A histidine on a β-strand sits in the middle of this site, offering a partner both its imidazole ring and its backbone. It belongs to the target, GhoS, the endoribonuclease antitoxin of a type V toxin-antitoxin system from Burkholderiaceae.

Target sequence, possibly one domain of the protein: MAQFLTRVELHNATAADYEKLHTAMQQQKFSRTIPDDSGVRYHLPTAEYYSHGEIAANDVLELAKAAVRSIGKTASIITCNWTQAQWNGLPRA

Starting minibinder, 64 residues: SEFLEKLIRNRSVRVVEETVEAMLAAGEVTIDEVEKAFYKVFPEDDDDAASYRYLKLMIEKYKQ

Backbone model:
């Protein structure tokens, strides 16, 4: 089962646009929290999202593109299929 | 069905989609049977399952 981190940087956007983005990304089954190996969840930095599944990274990227389109914006987006993720300074969810 | 559940559980979304679409076109399954198997594999709304979202969108194509 694959795990993904997706980062979205909206172009020409306000704070209100990022609030719309978070809702649109949630509708595409992206989470603003990431689970550790024990299932404890931490808040990701702004506009970074976690998802998982038996799915290719390009198809995950297409879901993120659909979310950005739904709020009427363009964005720079990267999706990474990762095997190990480590972090520091993320607050517990 | 047991076949649909194993397919949805174990294969990539593209393989599932291609197989399910072929079975629908052949009349071997109905969309309601596919949806039932889907919710048996995903019994609750999964907040961060991209595969859930992909397959739900596929099912919705056939229910409209």
């Amino acid at each position: 089962m694959a795990q993904f981190l997706t980062r979205v940087e909206l172009h020409n956007a306000t704070a209100a646009d990022y609030e719309k983005l978070h809702t649109a990304m949630q509708q595409q089954k992206f989470s603003r929290t990431i689970p550790d190996d024990s299932g404890v969840r931490y808040h990701l930095p702004t506009a970074e999202y976690y998802s998982h599944g038996e799915i290719a990274a390009n198809d995950v990227l297409e879901l993120a593109k659909a979310a950005v389109r739904s709020i009427g914006k363009t964005a720079s987006i990267i999706t990474c299929n990762w095997t190990q993720a480590q972090w520091n300074g993320l607050p517990r969810a | 069905s047991e076949f649909l559940e194993k397919l949805i559980r174990n294969r990539s979304v593209r393989v599932v989609e291609e197989t399910v679409e072929a079975m629908l076109a052949a009349g071997e399954v109905t969309i309601d049977e596919v949806e039932k198997a889907f919710y048996k594999v995903f019994p609750e709304d999964d907040d961060d399952a991209a595969s859930y979202r992909y397959l739900k969108l596929m099912i919705e194509k056939y229910k409209q």

The histidine is target H52, and the binder approaches it with a loop and the start of helix 4. Structures and outcomes alike are computed, not measured, with each effect drawn from a comparison of predicted interfaces. Every mutant is built on the incumbent, the best design so far, and judged against it.

## Mutant 1: R53→A

Binder R53, in helix 4, hydrogen-bonds to target Q28 and the backbone of Q27, and lies against Q28, K29 and L63. The prediction for R53→A is that binding is sharply down. No reliable complex emerges, probably because a methyl group can replace neither arginine's hydrogen bonds nor its long packing surface.

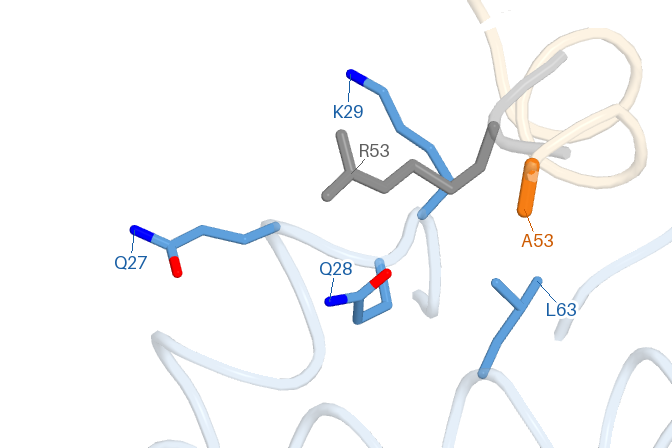
R53→A overlaid on the incumbent's pose near target Q27, Q28, K29 and L63, with the old side chain gray, the new one orange and target residues blue. Here and below, any dashes link polar atoms that lie close in one sampled model; some don't hold up in repeat predictions, and the text doesn't count them.

## Mutant 2: D46→W

Binder D46, in the loop, only grazes target K29 and H52. Where D46→W is made, predicted affinity falls steeply, and the binder finds no convincing placement. Such slight contacts do not explain the loss, though a bulky indole may disturb the loop's shape.

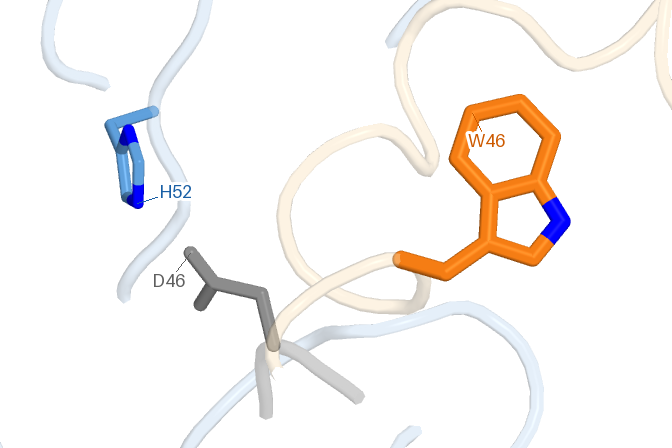
D46→W overlaid on the incumbent's pose beside target H52.

## Mutant 3: R14→F

Binder R14, in helix 2, forms a salt bridge with target D59. The short version for R14→F is that much worse binding is expected. The model cannot settle on a docked arrangement. Phenylalanine has no charge to offer the carboxylate, which is a plausible cause.

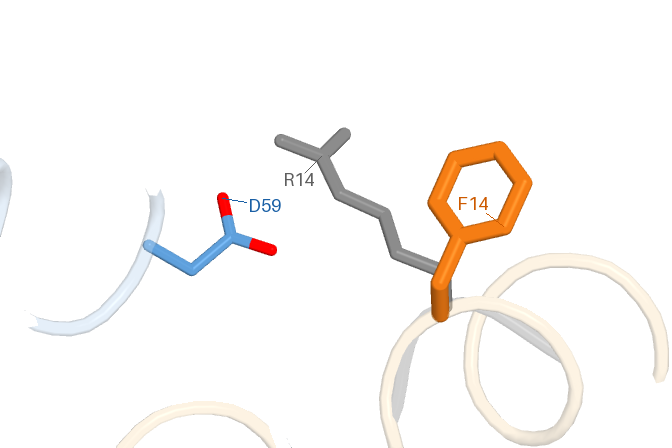
R14→F overlaid on the incumbent's pose near target D59.

## Mutant 4: K6→E and A50→L

Binder K6, in helix 1, has no lasting contact with the target. Binder A50, in helix 4, makes a backbone hydrogen bond with target H52 and rests on I55. Compared with the incumbent, K6→E with A50→L produces far looser predicted binding and no trustworthy pose. Suspicion falls on the swap at the interface, but this pair alone cannot assign blame.

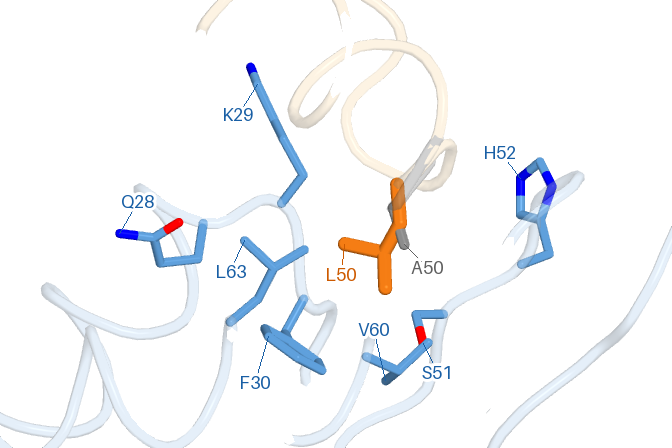
A50→L among target Q28, K29, F30, S51, H52, V60 and L63.

## Mutant 5: A50→L

Here A50→L stands alone, replacing the binder alanine that meets target I55 and the H52 backbone. The computed call is binding greatly weakened relative to the incumbent. The pose is again uncertain, so leucine suffices to do the damage without K6→E. A backbone hydrogen bond requires close approach, and a larger side chain probably holds the two chains apart.

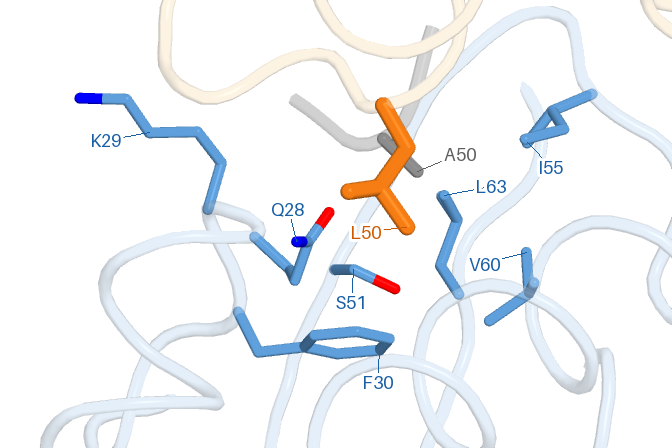
A50→L among target Q28, K29, F30, S51, I55, V60 and L63.

## Mutant 6: R14→Y and D47→G

Binder R14 pairs with target D59, while binder D47, in the loop, brushes K29 and F30. With R14→Y and D47→G, the result is predicted to be a much looser binder than the incumbent. No dependable interface forms. Tyrosine removes the salt bridge, as phenylalanine did, and glycine may slacken the loop, but their effects cannot be separated.

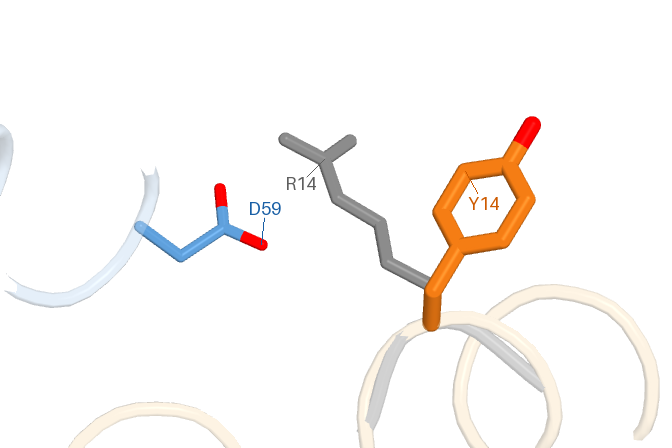
R14→Y overlaid on the incumbent's pose near target D59.

## Mutant 7: R53→K

R53→K keeps the positive charge of the binder arginine that meets target Q27, Q28, K29 and L63. The call is that predicted binding is down by a wide margin, with no credible docking. Charge alone appears insufficient. Lysine's single amino group probably cannot reproduce the hydrogen bonds that the broad, flat guanidinium makes to the two glutamines.

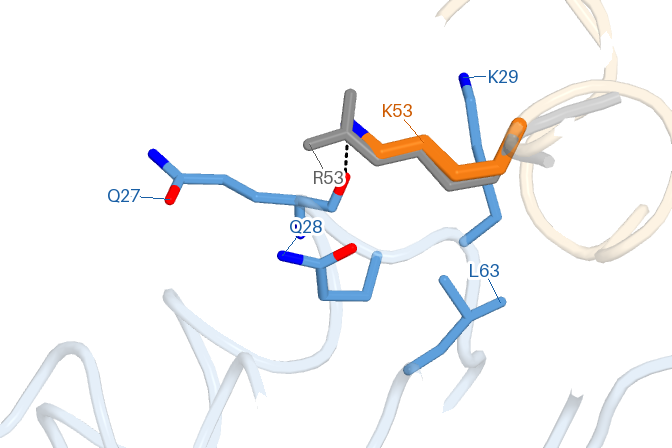
R53→K near target Q27, Q28, K29 and L63.

## Mutant 8: D45→W and D48→L

Both aspartates lie in the binder's loop. D45 forms a salt bridge with target K29. D48 forms another with target R41, lies against S31, Y50 and H52, and hydrogen-bonds to H52, including backbone to backbone. Where D45→W and D48→L are made, modelled affinity plunges and the complex is left undefined. Hydrophobic groups now replace the partners of two positive target residues, and either loss could be responsible.

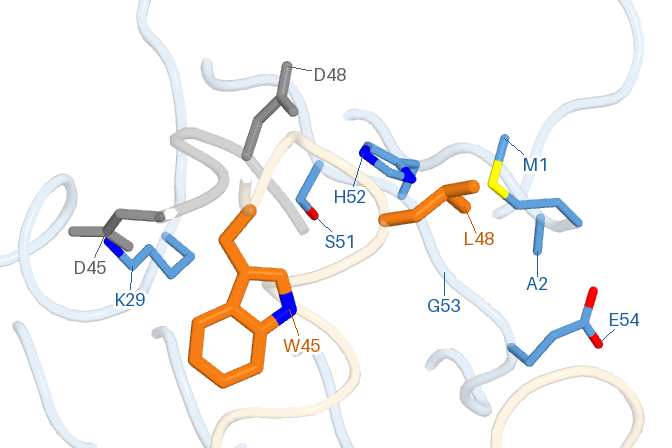
D48→L and D45→W overlaid on the incumbent's pose near target K29, S51, H52, G53 and E54.

## Mutant 9: D45→W and S51→Y

Binder D45 pairs with target K29, and binder S51, in helix 4, sits against target G53. In short, D45→W with S51→Y is predicted to bind far worse. The binder has no secure position. D45→W is common to this mutant and the previous one, which casts suspicion on the lost salt bridge, but tyrosine could also crowd the target's strand.

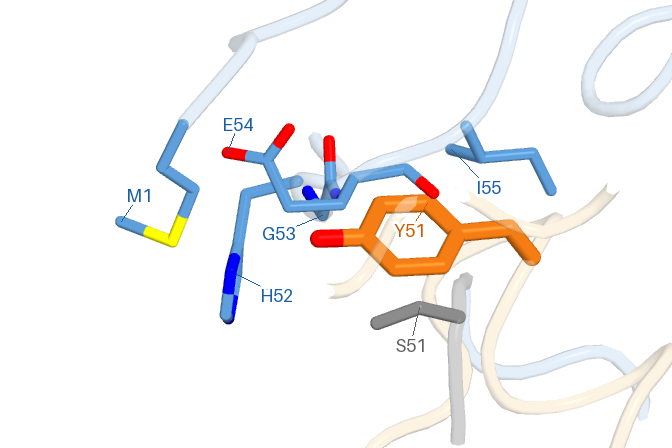
S51→Y overlaid on the incumbent's pose near target H52, G53, E54 and I55.

## Mutant 10: A49→L

Binder A49, in the loop, makes only glancing contact with target K29 and H52. Set against the incumbent, A49→L produces tighter predicted binding. Leucine packs against target H52, and binder D46 gains a backbone hydrogen bond to K29, although binder S51 loses its packing on G53. The longer nonpolar chain probably covers ring surface that alanine could hardly reach. This mutant becomes the incumbent, and L49 is carried forward.

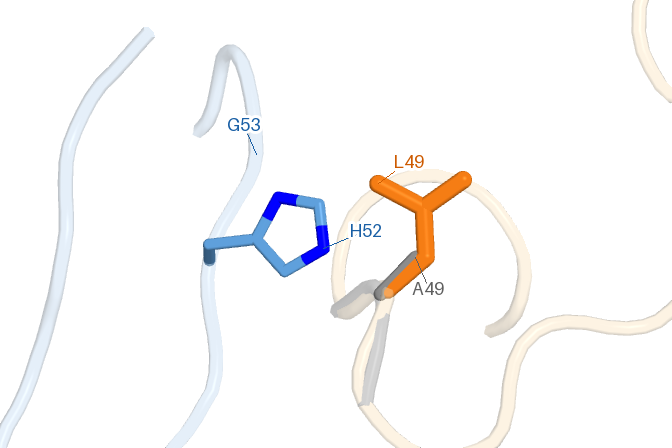
A49→L beside target H52 and G53.

## Mutant 11: R14→S and S51→A

Binder R14 still pairs with target D59, while binder S51 now only skims the target from H52 to I55. For R14→S with S51→A, the computed verdict is binding severely weakened relative to the incumbent. No firm pose is found. Serine is short and uncharged, so the missing salt bridge is the likelier cause, though S51→A is not cleared.

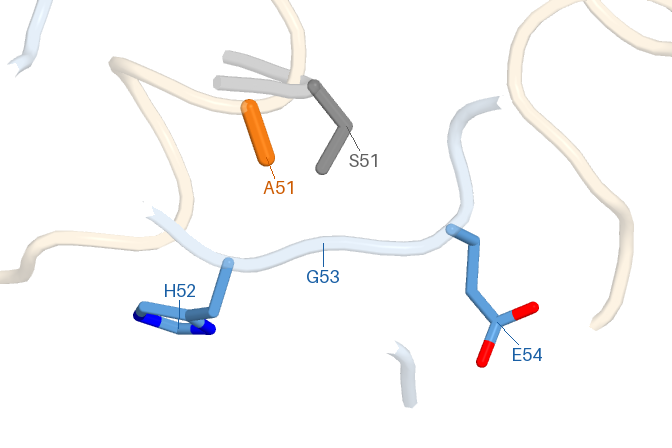
S51→A overlaid on the incumbent's pose near target H52, G53 and E54.

## Mutant 12: R14→N

R14→N puts a neutral amide in place of the binder's partner for target D59. The resulting protein is expected to bind far more loosely than the incumbent, and its placement is unresolved. Aromatic and small polar replacements have now fared alike, suggesting that the position needs arginine's charge, its reach or both.

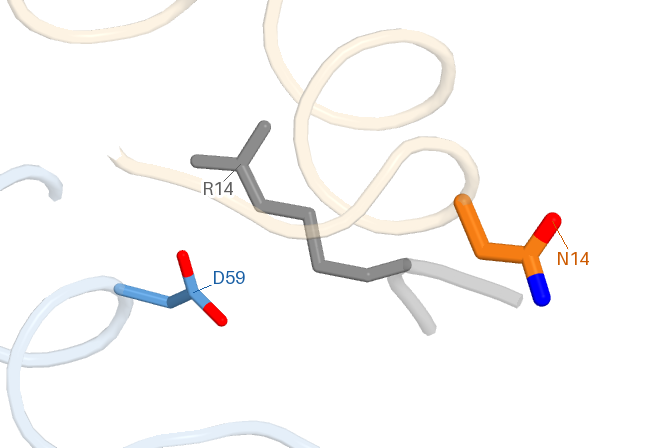
R14→N near target D59.

## Mutant 13: D46→N and Y54→R

Binder D46 makes a backbone hydrogen bond to target K29, and binder Y54, in helix 4, lies against target I55 and D59. For D46→N with Y54→R, the forecast is that binding is heavily down. No well-defined complex appears. Arginine might in principle pair with D59, but it gives up the aromatic surface that covers I55. That may matter more than the modest change to asparagine, although neither swap is tested alone.

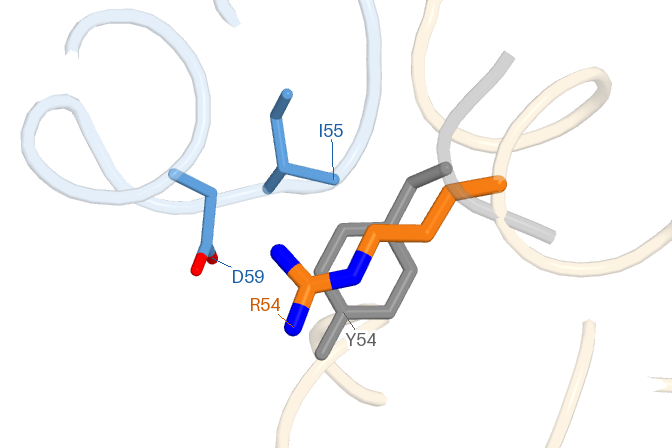
Y54→R near target I55 and D59.

## Mutant 14: L49→P

Binder L49 rests on target H52. Where L49→P is made, expected affinity drops a long way and the docking becomes unreliable. Proline lacks leucine's reach, but so did the original alanine, which supported a pose. The likelier trouble is that its ring constrains the backbone between binder D48 and A50, both hydrogen-bonded to target H52.

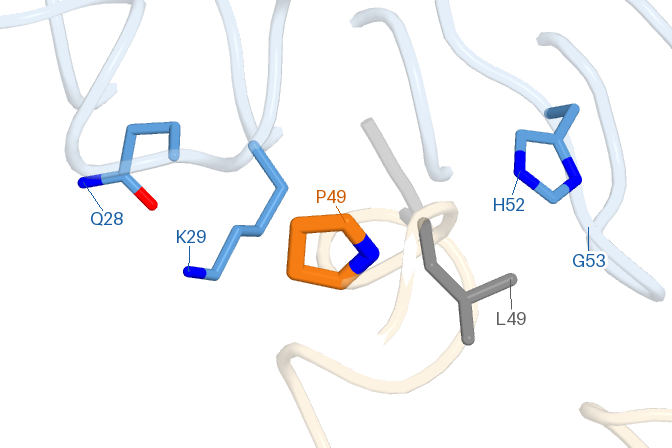
L49→P overlaid on the incumbent's pose near target Q28, K29, H52 and G53.

## Mutant 15: R53→H and L57→F

Binder R53 hydrogen-bonds to target Q27 and Q28 and packs along K29 and L63. One turn further along helix 4, binder L57 lightly touches target Q28 and L63. The short version for R53→H with L57→F is a prediction of much worse binding. The model offers no persuasive arrangement. Histidine is probably too short to stand in for arginine, and the phenylalanine's own effect remains unknown.

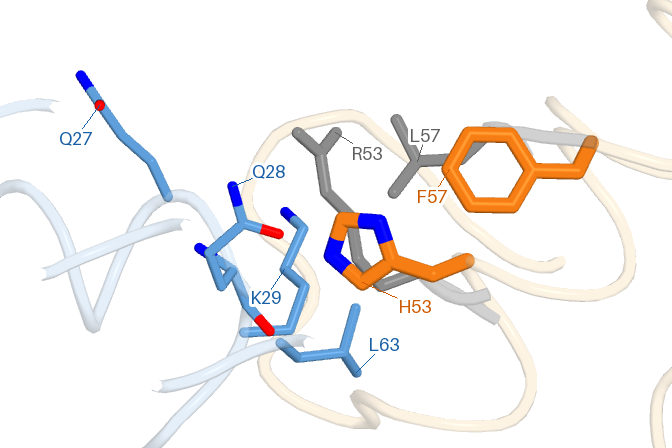
R53→H and L57→F near target Q27, Q28, K29 and L63.

## Mutant 16: D46→Q and L49→M

Binder D46 holds target K29 through a backbone hydrogen bond, and binder L49 lies on target H52. Compared with the incumbent, D46→Q with L49→M yields tighter modelled binding. Both new residues keep those contacts. Binder S51 regains its packing on target G53, while binder D48 stops packing against H52 but stays hydrogen-bonded to it.

Flexible methionine may fit the ring more comfortably, and a backbone bond need not depend on aspartate's charge. The contacts change too little to explain the gain, however, and neither swap can take sole credit. Both are carried forward in the new incumbent.

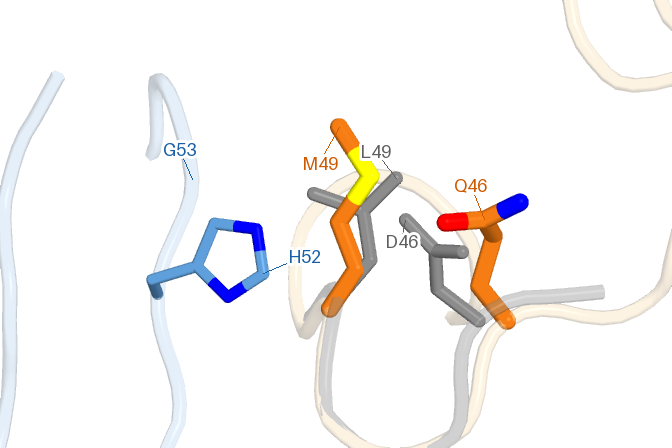
L49→M and D46→Q with target H52 and G53.

## Mutant 17: D48→E and R53→F

Binder D48 pairs with target R41, rests on Y50 and hydrogen-bonds to H52. Binder R53 engages target Q27, Q28, K29 and L63. For D48→E with R53→F, predicted binding is drastically weakened relative to the incumbent, with no believable pose. Phenylalanine cannot make arginine's side-chain hydrogen bonds, which could account for the result. Whether the longer glutamate is tolerated remains open.

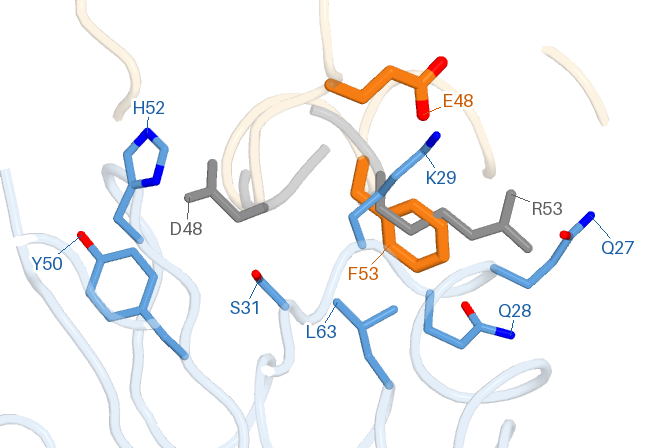
R53→F and D48→E overlaid on the incumbent's pose near target Q27, Q28, K29, S31, Y50, H52 and L63.

## Mutant 18: D48→S and A50→V

Binder D48 and A50 both hydrogen-bond to the backbone of target H52. D48 also engages R41 and Y50, while A50 touches I55. With D48→S and A50→V, the mutant is predicted to be a looser binder than the incumbent, though it still docks.

Serine keeps the backbone bond and the contact with target Y50, but loses the R41 salt bridge and the additional hydrogen bond to H52. Valine keeps its backbone bond and packs against target K29, F30, S51, I55 and L63. The lost polar contacts may outweigh that extra packing, or valine may itself be a tight fit, as leucine seemed to be. Neither swap is kept.

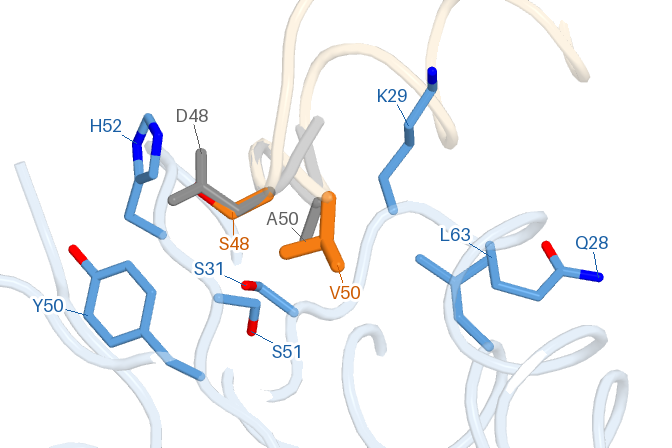
A50→V and D48→S among target Q28, K29, S31, Y50, S51, H52 and L63.

## The resulting design

The best design overall is mutant 16, which differs from the start by D46→Q and A49→M. It is predicted to bind far better than the starting design, and its interface is modelled with confidence.

Final sequence: SEFLEKLIRNRSVRVVEETVEAMLAAGEVTIDEVEKAFYKVFPEDQDDMASYRYLKLMIEKYKQ

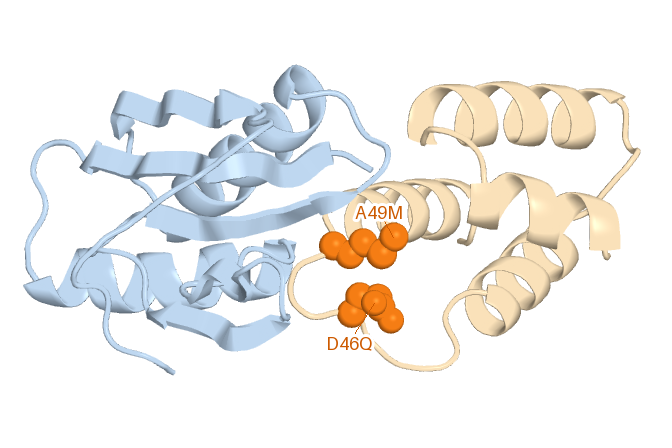
The whole final complex, with the target pale blue, the binder pale orange and the side chains that differ from the start as orange spheres.

## What this target wants

The predictions favor a binder that lies close along the target's strand, with binder positions 48 and 50 hydrogen-bonded to the backbone of target H52. They favor aspartate at 48, facing target R41, and a small residue such as alanine at 50. Between them, position 49 does best with a longer nonpolar chain, leucine or methionine, against the histidine. Binder position 46 accepts glutamine alongside that methionine.

On one flank, the models favor arginine at binder position 53, where even lysine cannot serve target Q27 and Q28. Binder D45 and Y52 attend to target K29. On the other flank, binder V13 bonds to the backbone of target E54 and joins binder Y54 in covering I55. These four are sensible to retain, though none is changed in isolation. Arginine is also favored at binder position 14: every mutant replacing it fares badly, although its salt bridge to target D59 is not among the final model's contacts.

The predictions argue against tryptophan at binder position 46, proline at 49, leucine at 50, and trading the charged contacts for hydrophobic bulk.